Scientist: Which surface of the target, an AlpA family phage regulatory protein from Gammaproteobacteria, does this antibody Fv cover?

Target: MKNYTPLTMHNGTPSIRLIRINDVVNLTAISKAHIYTLARQGKFPKARKQGVNTSVWLESEVLDWIYERLGLSSTMSATE

Starting Fv: VH: EVQLVESGGGLVQPGGSLRLSCAASGFTVRSYPIHWVRQAPGKGLEWVAYIGAILGSDYYADSVKGRFTISADTSKNTAYLQMNSLRAEDTAVYYCARRLVIGGIYLSTFAYWGQGTLVTVSS VL: DIQMTQSPSSLSASVGDRVTITCRASQSTYGRVAWYQQKPGKAPKLLIYSDSILHSGVPSRFSGSRSGTDFTLTISSLQPEDFATYYCQQREGYASWTFGQGTKVEIK

Co-folded model of the target and the binder:
């Protein structure tokens, strides 16, 4: 996850930031096509349509998917 | 202090409906998903559903999909579980729960629980 | 779908005993495991998260570990307040949150 700084730690509240497909690709490092395939299968956080051809995700739900799936030790860093 | 208080349990006949409420305090339902977990008498824990309020993201266990609907009212800081087409096997204590959050990251564990509300489905 | 099988289903122990409870995942999993304590008529209480990390306020006699698909909760010296039922829990995806069937720890 180069160049993407996860949530600020100043209050510990989960992010309510809405993000679009390019941000989701940057966070997850999987292709647009793969993200949409997983979503159709119910294996990715649900998006909401915000307009014609515009879908948004909640950043905290995408991060939840990342940590659940990858099991990264970044949770250990957050607890320190 | 984080608190969750369930209400709305009771006796209902098979095929009936009931709506449970989970009133939250010490955090917002807007920012923190609410889960429901149930426990049949003398049995173990079974996850039921969860709702993320900002996008209305709802997810269900296969055992309740199509019969139960979870929702949230952020203005009342309350989540709801609408239970339709109830069956005897839905008899349980229903807990609402909130996940542990560290550094703004959800963990896959339930740190906060209400005291539960009993739903009895019996003729 | 990952199933979590706890063993033993129940055990009897004396105050001061070392108690070990095992939870086995049905397949290799990247998910982290939590452990809960539940006393009759009460909601579950979180003890351990992320396999081995003590939740705030949990006594240090509780510990958790992971070896492959086996997850272990250990109570190093059982106390009177530790007689309860214990559950492991893990998650797969958004609609698969799975608890073990429980292990009842009874006074001998």
């Amino acid at each position: 996850m180069k160049n993407y700084t996860p949530l600020t730690m100043h209050n510990g509240t989960p992010s309510i930031r809405l993000i679009r497909i390019n941000d989701v690709v940057n966070l997850t490092a999987i292709s647009k096509a793969h993200i949409y395939t997983l979503a159709r299968q119910g294996k990715f956080p649900k998006a909401r349509k915000q307009g014609v051809n515009t879908s948004v995700w909640l950043e905290s739900e995408v991060l939840d998917w990342i940590y659940e799936r990858l099991g990264l030790s970044s949770t250990m860093s957050a607890t320190e | 202090e984080v608190q969750l208080v369930e209400s709305g349990g009771g006796l209902v006949q098979p095929g009936g409906s009931l709506r449970l409420s989970c009133a939250a305090s010490g955090f917002t339902v807007r920012s923190y998903p609410i889960h429901w977990v149930r426990q049949a008498p003398g049995k173990g824990l079974e996850w039921v559903a969860y709702i993320g309020a900002i996008l209305g993201s709802d997810y269900y266990a296969d055992s309740v999909k199509g019969r139960f609907t979870i929702s949230a009212d952020t203005s009342k800081n309350t989540a709801y579980l609408q239970m339709n087409s109830l069956r005897a096997e839905d008899t349980a204590v229903y807990y609402c729960a909130r996940r542990l959050v560290i550094g703004g990251i959800y963990l896959s564990t339930f740190a906060y629980w209400g005291q539960g509300t009993l739903v009895t489905v019996s003729s | 779908d990952i199933q979590m099988t706890q063993s033993p289903s129940s055990l009897s122990a004396s105050v001061g005993d070392r108690v070990t409870i095992t939870c086995r995942a049905s397949q290799s999993t990247y998910g982290r495991v939590a452990w809960y304590q539940q006393k009759p008529g009460k909601a579950p209480k979180l003890l351990i998260y992320s396999d081995s990390i003590l939740h705030s306020g949990v006594p240090s006699r509780f510990s958790g570990s992971r070896s492959g698909t086996d997850f272990t909760l250990t109570i190093s010296s059982l106390q009177p307040e530790d007689f309860a039922t214990y559950y492991c829990q893990q998650r797969e995806g958004y609609a698969s949150w799975t608890f073990g069937q429980g292990t009842k720890v009874e006074i001998k």

Colleague: It covers the target's loop around Pro14, the stretch from Phe44 to Leu58, and the helix bearing Glu61, Asp64 and Glu68. Numbering runs sequentially along each chain. All structures and binding effects here are computed, not measured.

Scientist: Does heavy-chain Y32L leave binding intact?

Colleague: No, predicted binding is severely impaired. Tyr32 rests on the target's Pro14, and with leucine no reliable complex emerges. Aromatic rings stack well on proline, which a branched side chain may not reproduce.

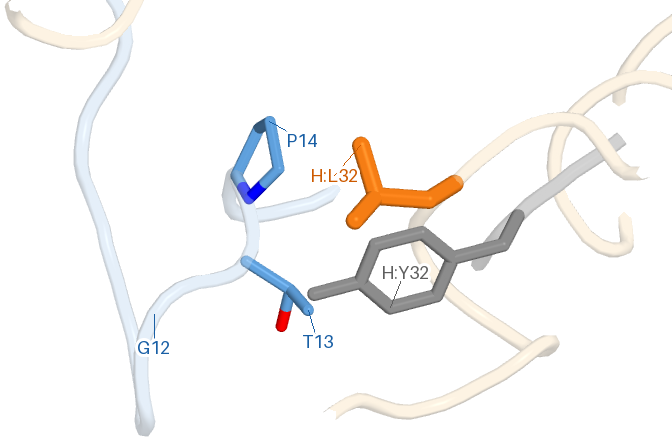
Heavy-chain Y32L near target Pro14, with the old side chain gray, the new one orange and target residues blue. Here and below, any dashes link polar atoms that lie close in one sampled model; a bond that most other predictions lack is treated as absent in the text.

Scientist: Would heavy-chain R30K/G52N/Y59F/G104R outcompete the running best?

Colleague: No, it is predicted to lose badly, with no dependable placement. Originally, Arg30 and Gly52 only graze the target, while Tyr59 and Gly104 hydrogen-bond to its backbone at Lys46 and Gly12. Removing a hydroxyl or crowding a glycine site could hurt, but the changes can't be separated.

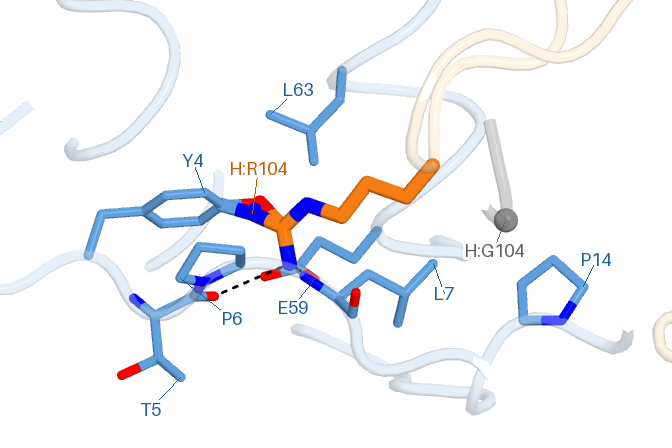
Heavy-chain G104R with target Pro6, Pro14 and Leu63.

Scientist: How does binding shift, if at all, with heavy-chain L55F/I105V plus light-chain S50P/I53Y?

Colleague: It shifts downward in the prediction. Heavy-chain Leu55 nestles against the target's Arg48, Trp57 and Leu58 and makes a backbone hydrogen bond to Arg48; phenylalanine keeps only the Arg48 packing. Heavy-chain Val105 adds target Met76, and light-chain Tyr53 engages target Ser74, with Pro50 brushing nearby. Those gains may not repay the loss at 55.

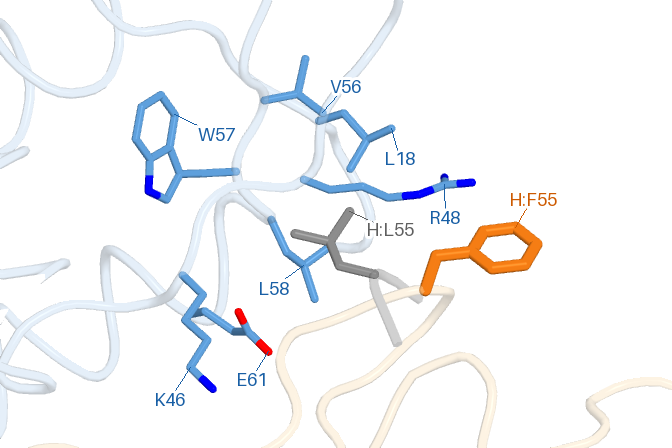
Heavy-chain L55F with target Arg48, Trp57 and Leu58.

Scientist: Does heavy-chain L55D/D58E/G104N with light-chain Y94H cost us anything?

Colleague: Yes, a great deal of predicted binding, and the docking becomes uncertain. Besides Leu55 and Gly104, this replaces heavy-chain Asp58, which pairs with target Lys46, and light-chain Tyr94, which lies on target Phe44, Pro45 and Trp65. Polar replacements at greasy sites are suspects, though none is isolated.

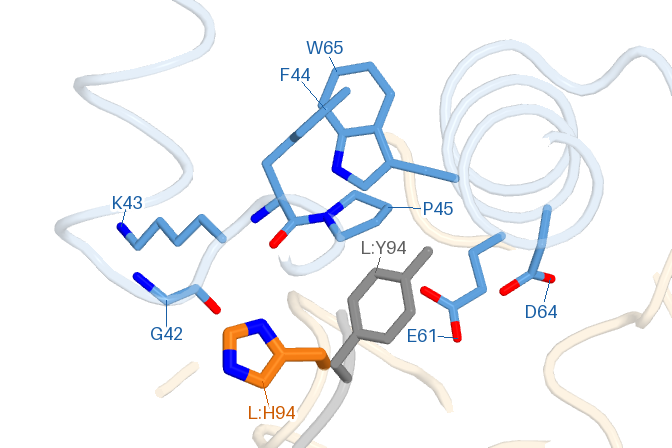
Light-chain Y94H with target Phe44, Pro45 and Trp65.

Scientist: Which direction does heavy-chain S31Y take binding?

Colleague: Downward, as modelled. Serine skims the target's Thr13, Pro14 and Ile16, and tyrosine presses against them. However, heavy-chain Val101 loses target Pro14, and heavy-chain Tyr106 loses target Ser60. The added bulk seems to displace existing packing.

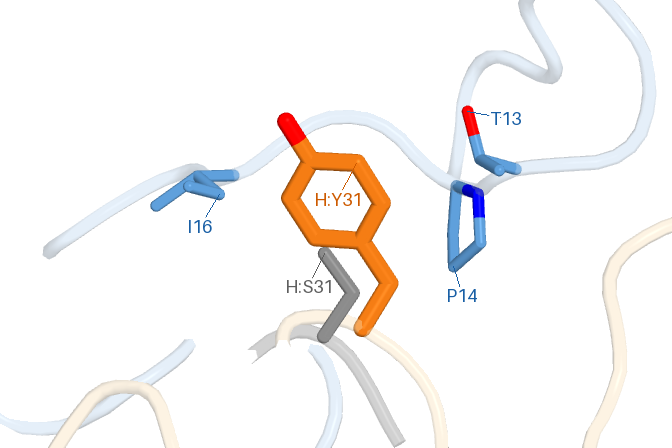
Heavy-chain S31Y with target Thr13, Pro14 and Ile16.

Scientist: Does light-chain R91Y leave binding intact?

Colleague: No, predicted binding drops sharply. Arg91 forms a salt bridge with the target's Asp64 and lies against its Glu68; tyrosine yields no trustworthy pose. This acidic patch probably needs the positive charge.

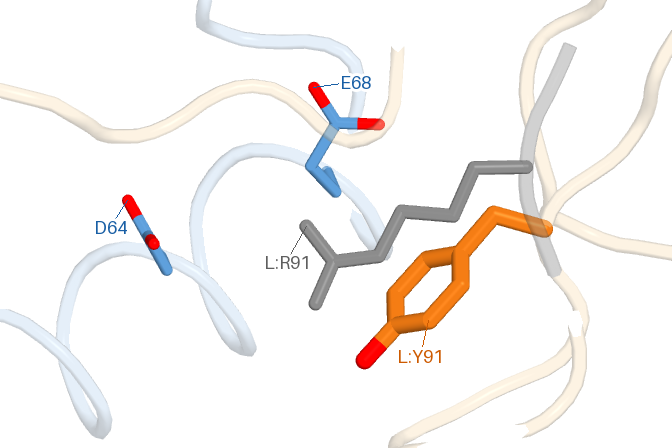
Light-chain R91Y with target Asp64 and Glu68.

Scientist: Would heavy-chain L55H outcompete the running best?

Colleague: No, it is expected to lose by a wide margin. Histidine holds none of leucine's contacts, and heavy-chain Ser57 loses its hydrogen bond to target Glu61, though new contacts appear elsewhere. A polar ring apparently suits the target's Trp57 and Leu58 poorly.

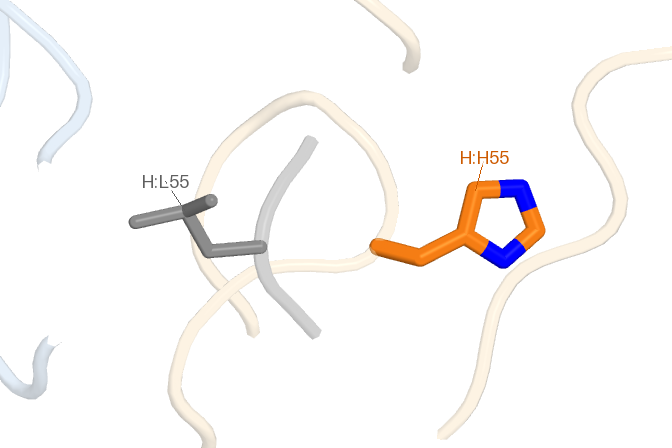
Heavy-chain L55H, with the old binder laid onto the new pose and no target residue close enough to draw.

Scientist: Can you tell me how binding shifts with light-chain Y30P?

Colleague: Predicted binding hardly moves. Tyrosine leans on the target's Arg69, whereas proline only brushes that area. The ring's contact looks dispensable, and the starting design remains the running best.

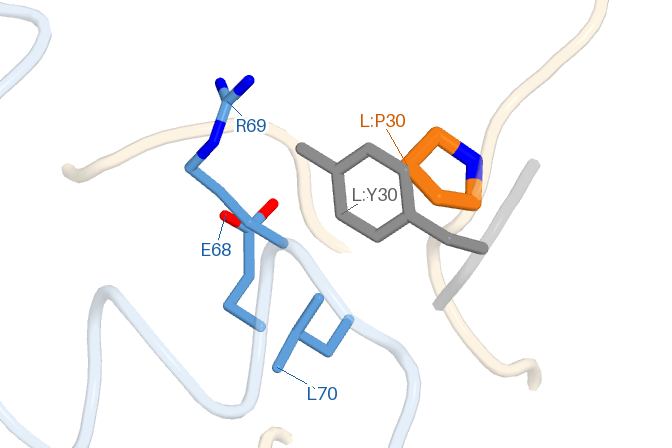
Light-chain Y30P with target Glu68 and Arg69.

Scientist: Does heavy-chain L55R/D58N/G104S with light-chain Y30H cost us anything?

Colleague: Yes, the predicted loss is large, with no credible complex. Arginine replaces leucine beside the target's positive Arg48, and asparagine removes the charge paired with its Lys46. Either could hurt, but the original contacts with target Gly12 and Arg69 are at stake too.

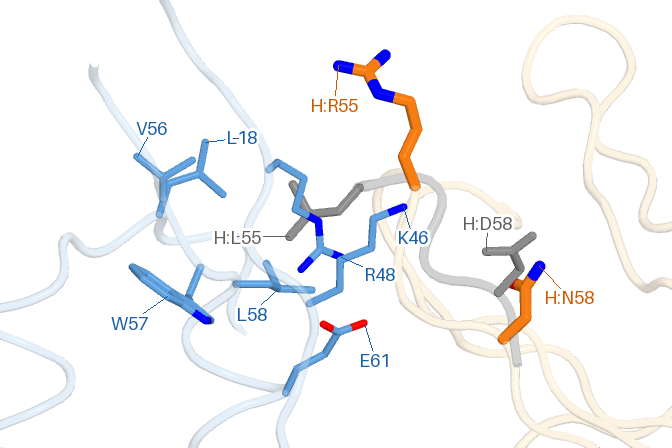
Heavy-chain L55R/D58N with target Lys46, Arg48 and Trp57.

Scientist: What direction does binding take with heavy-chain L55D/Y59F/G103A plus light-chain G93V?

Colleague: Steeply downward in the prediction, and no pose is convincing. Leu55's hydrophobic side chain and Tyr59's hydroxyl both go. Side chains also appear at Gly103, which grazes target Met9 and Gly12, and Gly93, whose backbone bonds to target Glu68. The result fits a need for leucine at 55 without proving it.

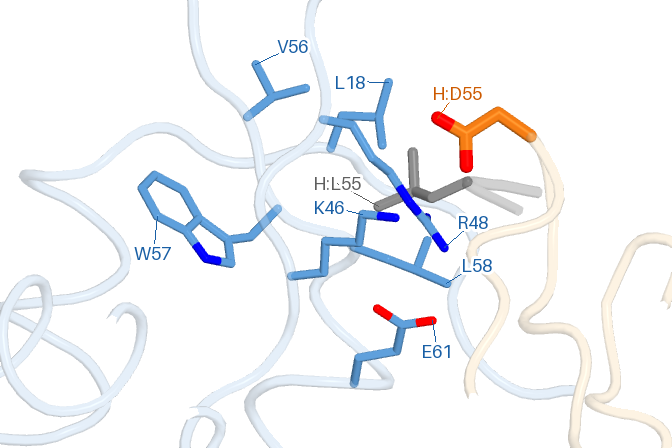
Heavy-chain L55D with target Arg48, Trp57 and Leu58.

Scientist: Does heavy-chain R99K leave binding intact?

Colleague: Yes, predicted binding is essentially untouched. Lysine keeps the salt bridge with the target's Asp64, suggesting that either positive side chain serves. Elsewhere, hydrogen bonds to its Glu61 go, while packing on its Ser74, Met76 and Ala78 appears. The running best keeps arginine.

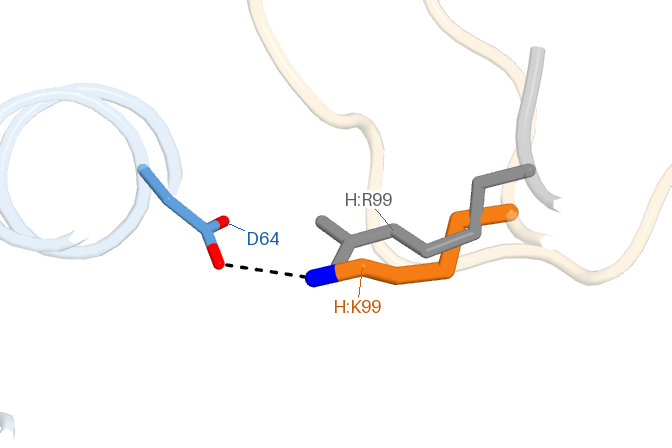
Heavy-chain R99K with target Asp64.

Scientist: Would light-chain Y30N outcompete the running best?

Colleague: Yes, it is predicted to, and it becomes the new running best. Asparagine has much less contact with target Arg69 than tyrosine has. Meanwhile, light-chain Tyr94 gains packing on target Lys43 and Asp64 and loses a hydrogen bond to the target's Glu61 backbone. The benefit may be indirect, since proline also sheds the ring without helping.

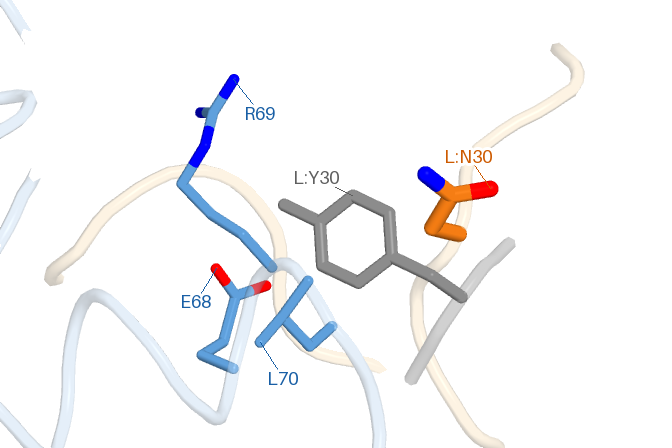
Light-chain Y30N with target Glu68 and Arg69.

Scientist: How does binding shift with heavy-chain G52E/I54V plus light-chain E92D/Y94F?

Colleague: Upward in the prediction, so these changes join Y30N in the running best. Glu52 packs against target Leu58 and Glu61, where glycine offered little, and Val54 retains target Ile16 and Leu58. Phe94 keeps tyrosine's packing and adds target Glu61, while Asp92 gives up a faint contact with target Glu68. Heavy-chain Tyr50 also gains a hydrogen bond to target Glu61. A closer fit may outweigh bringing two glutamates together, but no single change can take the credit.

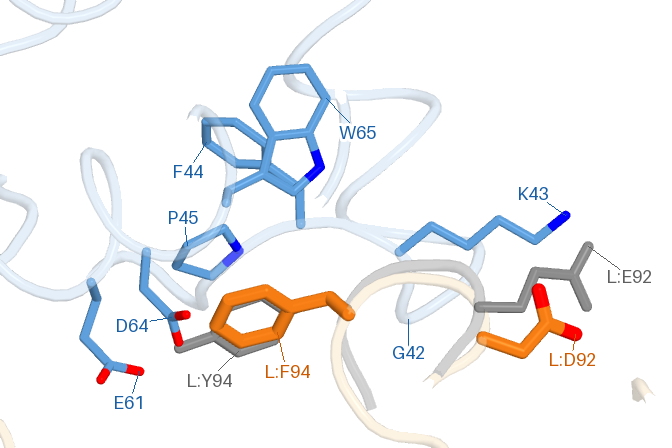
Light-chain Y94F/E92D with target Lys43, Phe44, Pro45 and Trp65.

Scientist: Does heavy-chain S57T cost us anything?

Colleague: No, predicted binding holds about level. Both residues sit against the target's Lys46, so the extra methyl seems tolerated. Light-chain Asp92 gains a salt bridge to target Lys43 without evident benefit, and serine stays.

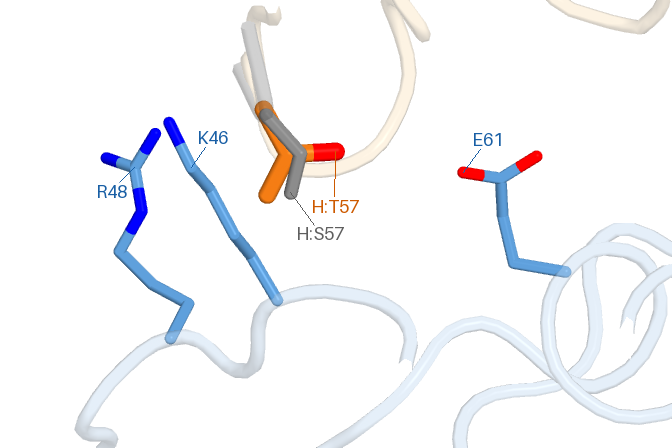
Heavy-chain S57T with target Lys46, Arg48 and Glu61.

Scientist: Which way does binding go with heavy-chain D58E/R99D/V101G/I105L?

Colleague: Far downward, as computed. Glu58 keeps the backbone bond to target Lys46 but loses the salt bridge. Asp99 no longer pairs with target Asp64, and may repel it. Gly101 lets go of target Pro14, and Leu105 of target Met76. These losses probably add up.

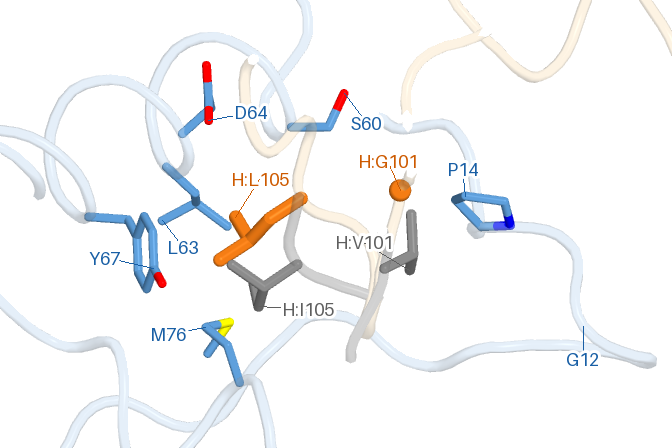
Heavy-chain I105L/V101G with target Pro14, Leu63, Tyr67 and Met76.

Scientist: Does light-chain G31S leave binding intact?

Colleague: Yes, it is predicted to be about the same. Serine hydrogen-bonds to the target's Glu68, which glycine only skims. That bond may merely replace one to water, and the change isn't carried forward.

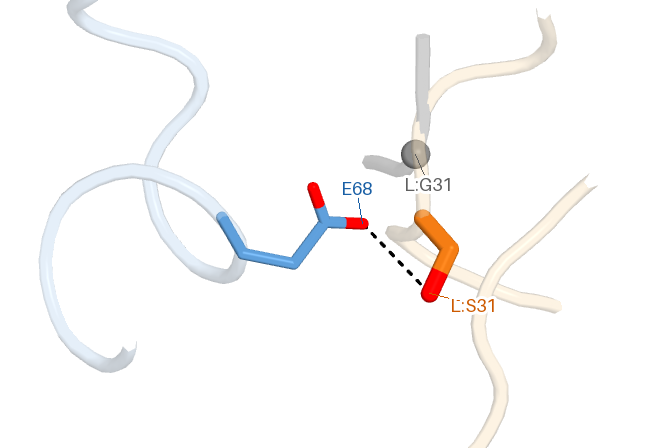
Light-chain G31S with target Glu68.

Scientist: Would heavy-chain D58W outcompete the running best?

Colleague: No, it is expected to lose. The backbone hydrogen bond to target Lys46 survives, but the salt bridge goes, as does heavy-chain Ser57's packing there. Bulk seems a poor substitute for charge pairing.

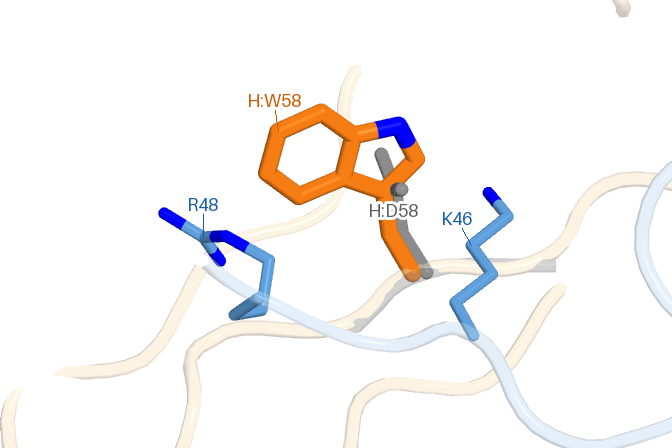
Heavy-chain D58W with target Lys46 and Arg48.

Scientist: Which design is best overall?

Colleague: The one with heavy-chain G52E/I54V and light-chain Y30N/E92D/Y94F. It is predicted to bind better than the start, with a confidently modelled interface.

Its sequence: VH: EVQLVESGGGLVQPGGSLRLSCAASGFTVRSYPIHWVRQAPGKGLEWVAYIEAVLGSDYYADSVKGRFTISADTSKNTAYLQMNSLRAEDTAVYYCARRLVIGGIYLSTFAYWGQGTLVTVSS VL: DIQMTQSPSSLSASVGDRVTITCRASQSTNGRVAWYQQKPGKAPKLLIYSDSILHSGVPSRFSGSRSGTDFTLTISSLQPEDFATYYCQQRDGFASWTFGQGTKVEIK

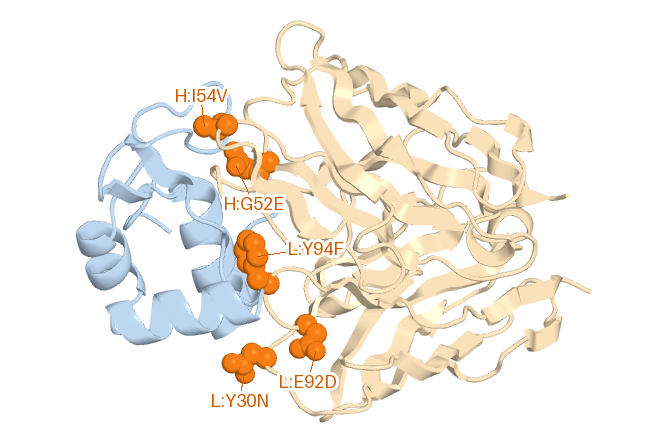
The whole final complex, with the target pale blue, the binder pale orange and side chains that differ from the start as orange spheres.

Scientist: What does this target want from a binder?

Colleague: The predictions favor hydrophobic packing combined with matched charges. They favor leucine at heavy-chain 55 against target Arg48, Trp57 and Leu58, and tyrosine at heavy-chain 32 on target Pro14. Target Asp64 is best met by arginine at light-chain 91 and arginine or lysine at heavy-chain 99, and target Lys46 by aspartate at heavy-chain 58. Tyrosine or phenylalanine at light-chain 94 covers target Phe44, Pro45 and Trp65. Asparagine is preferred at light-chain 30, and glutamate at heavy-chain 52 with valine at 54 is supported only as part of a group.

They argue against bulk at heavy-chain 31, polar replacements at heavy-chain 55, and giving up the salt bridges to target Asp64 or Lys46. An added contact elsewhere does not reliably improve predicted binding.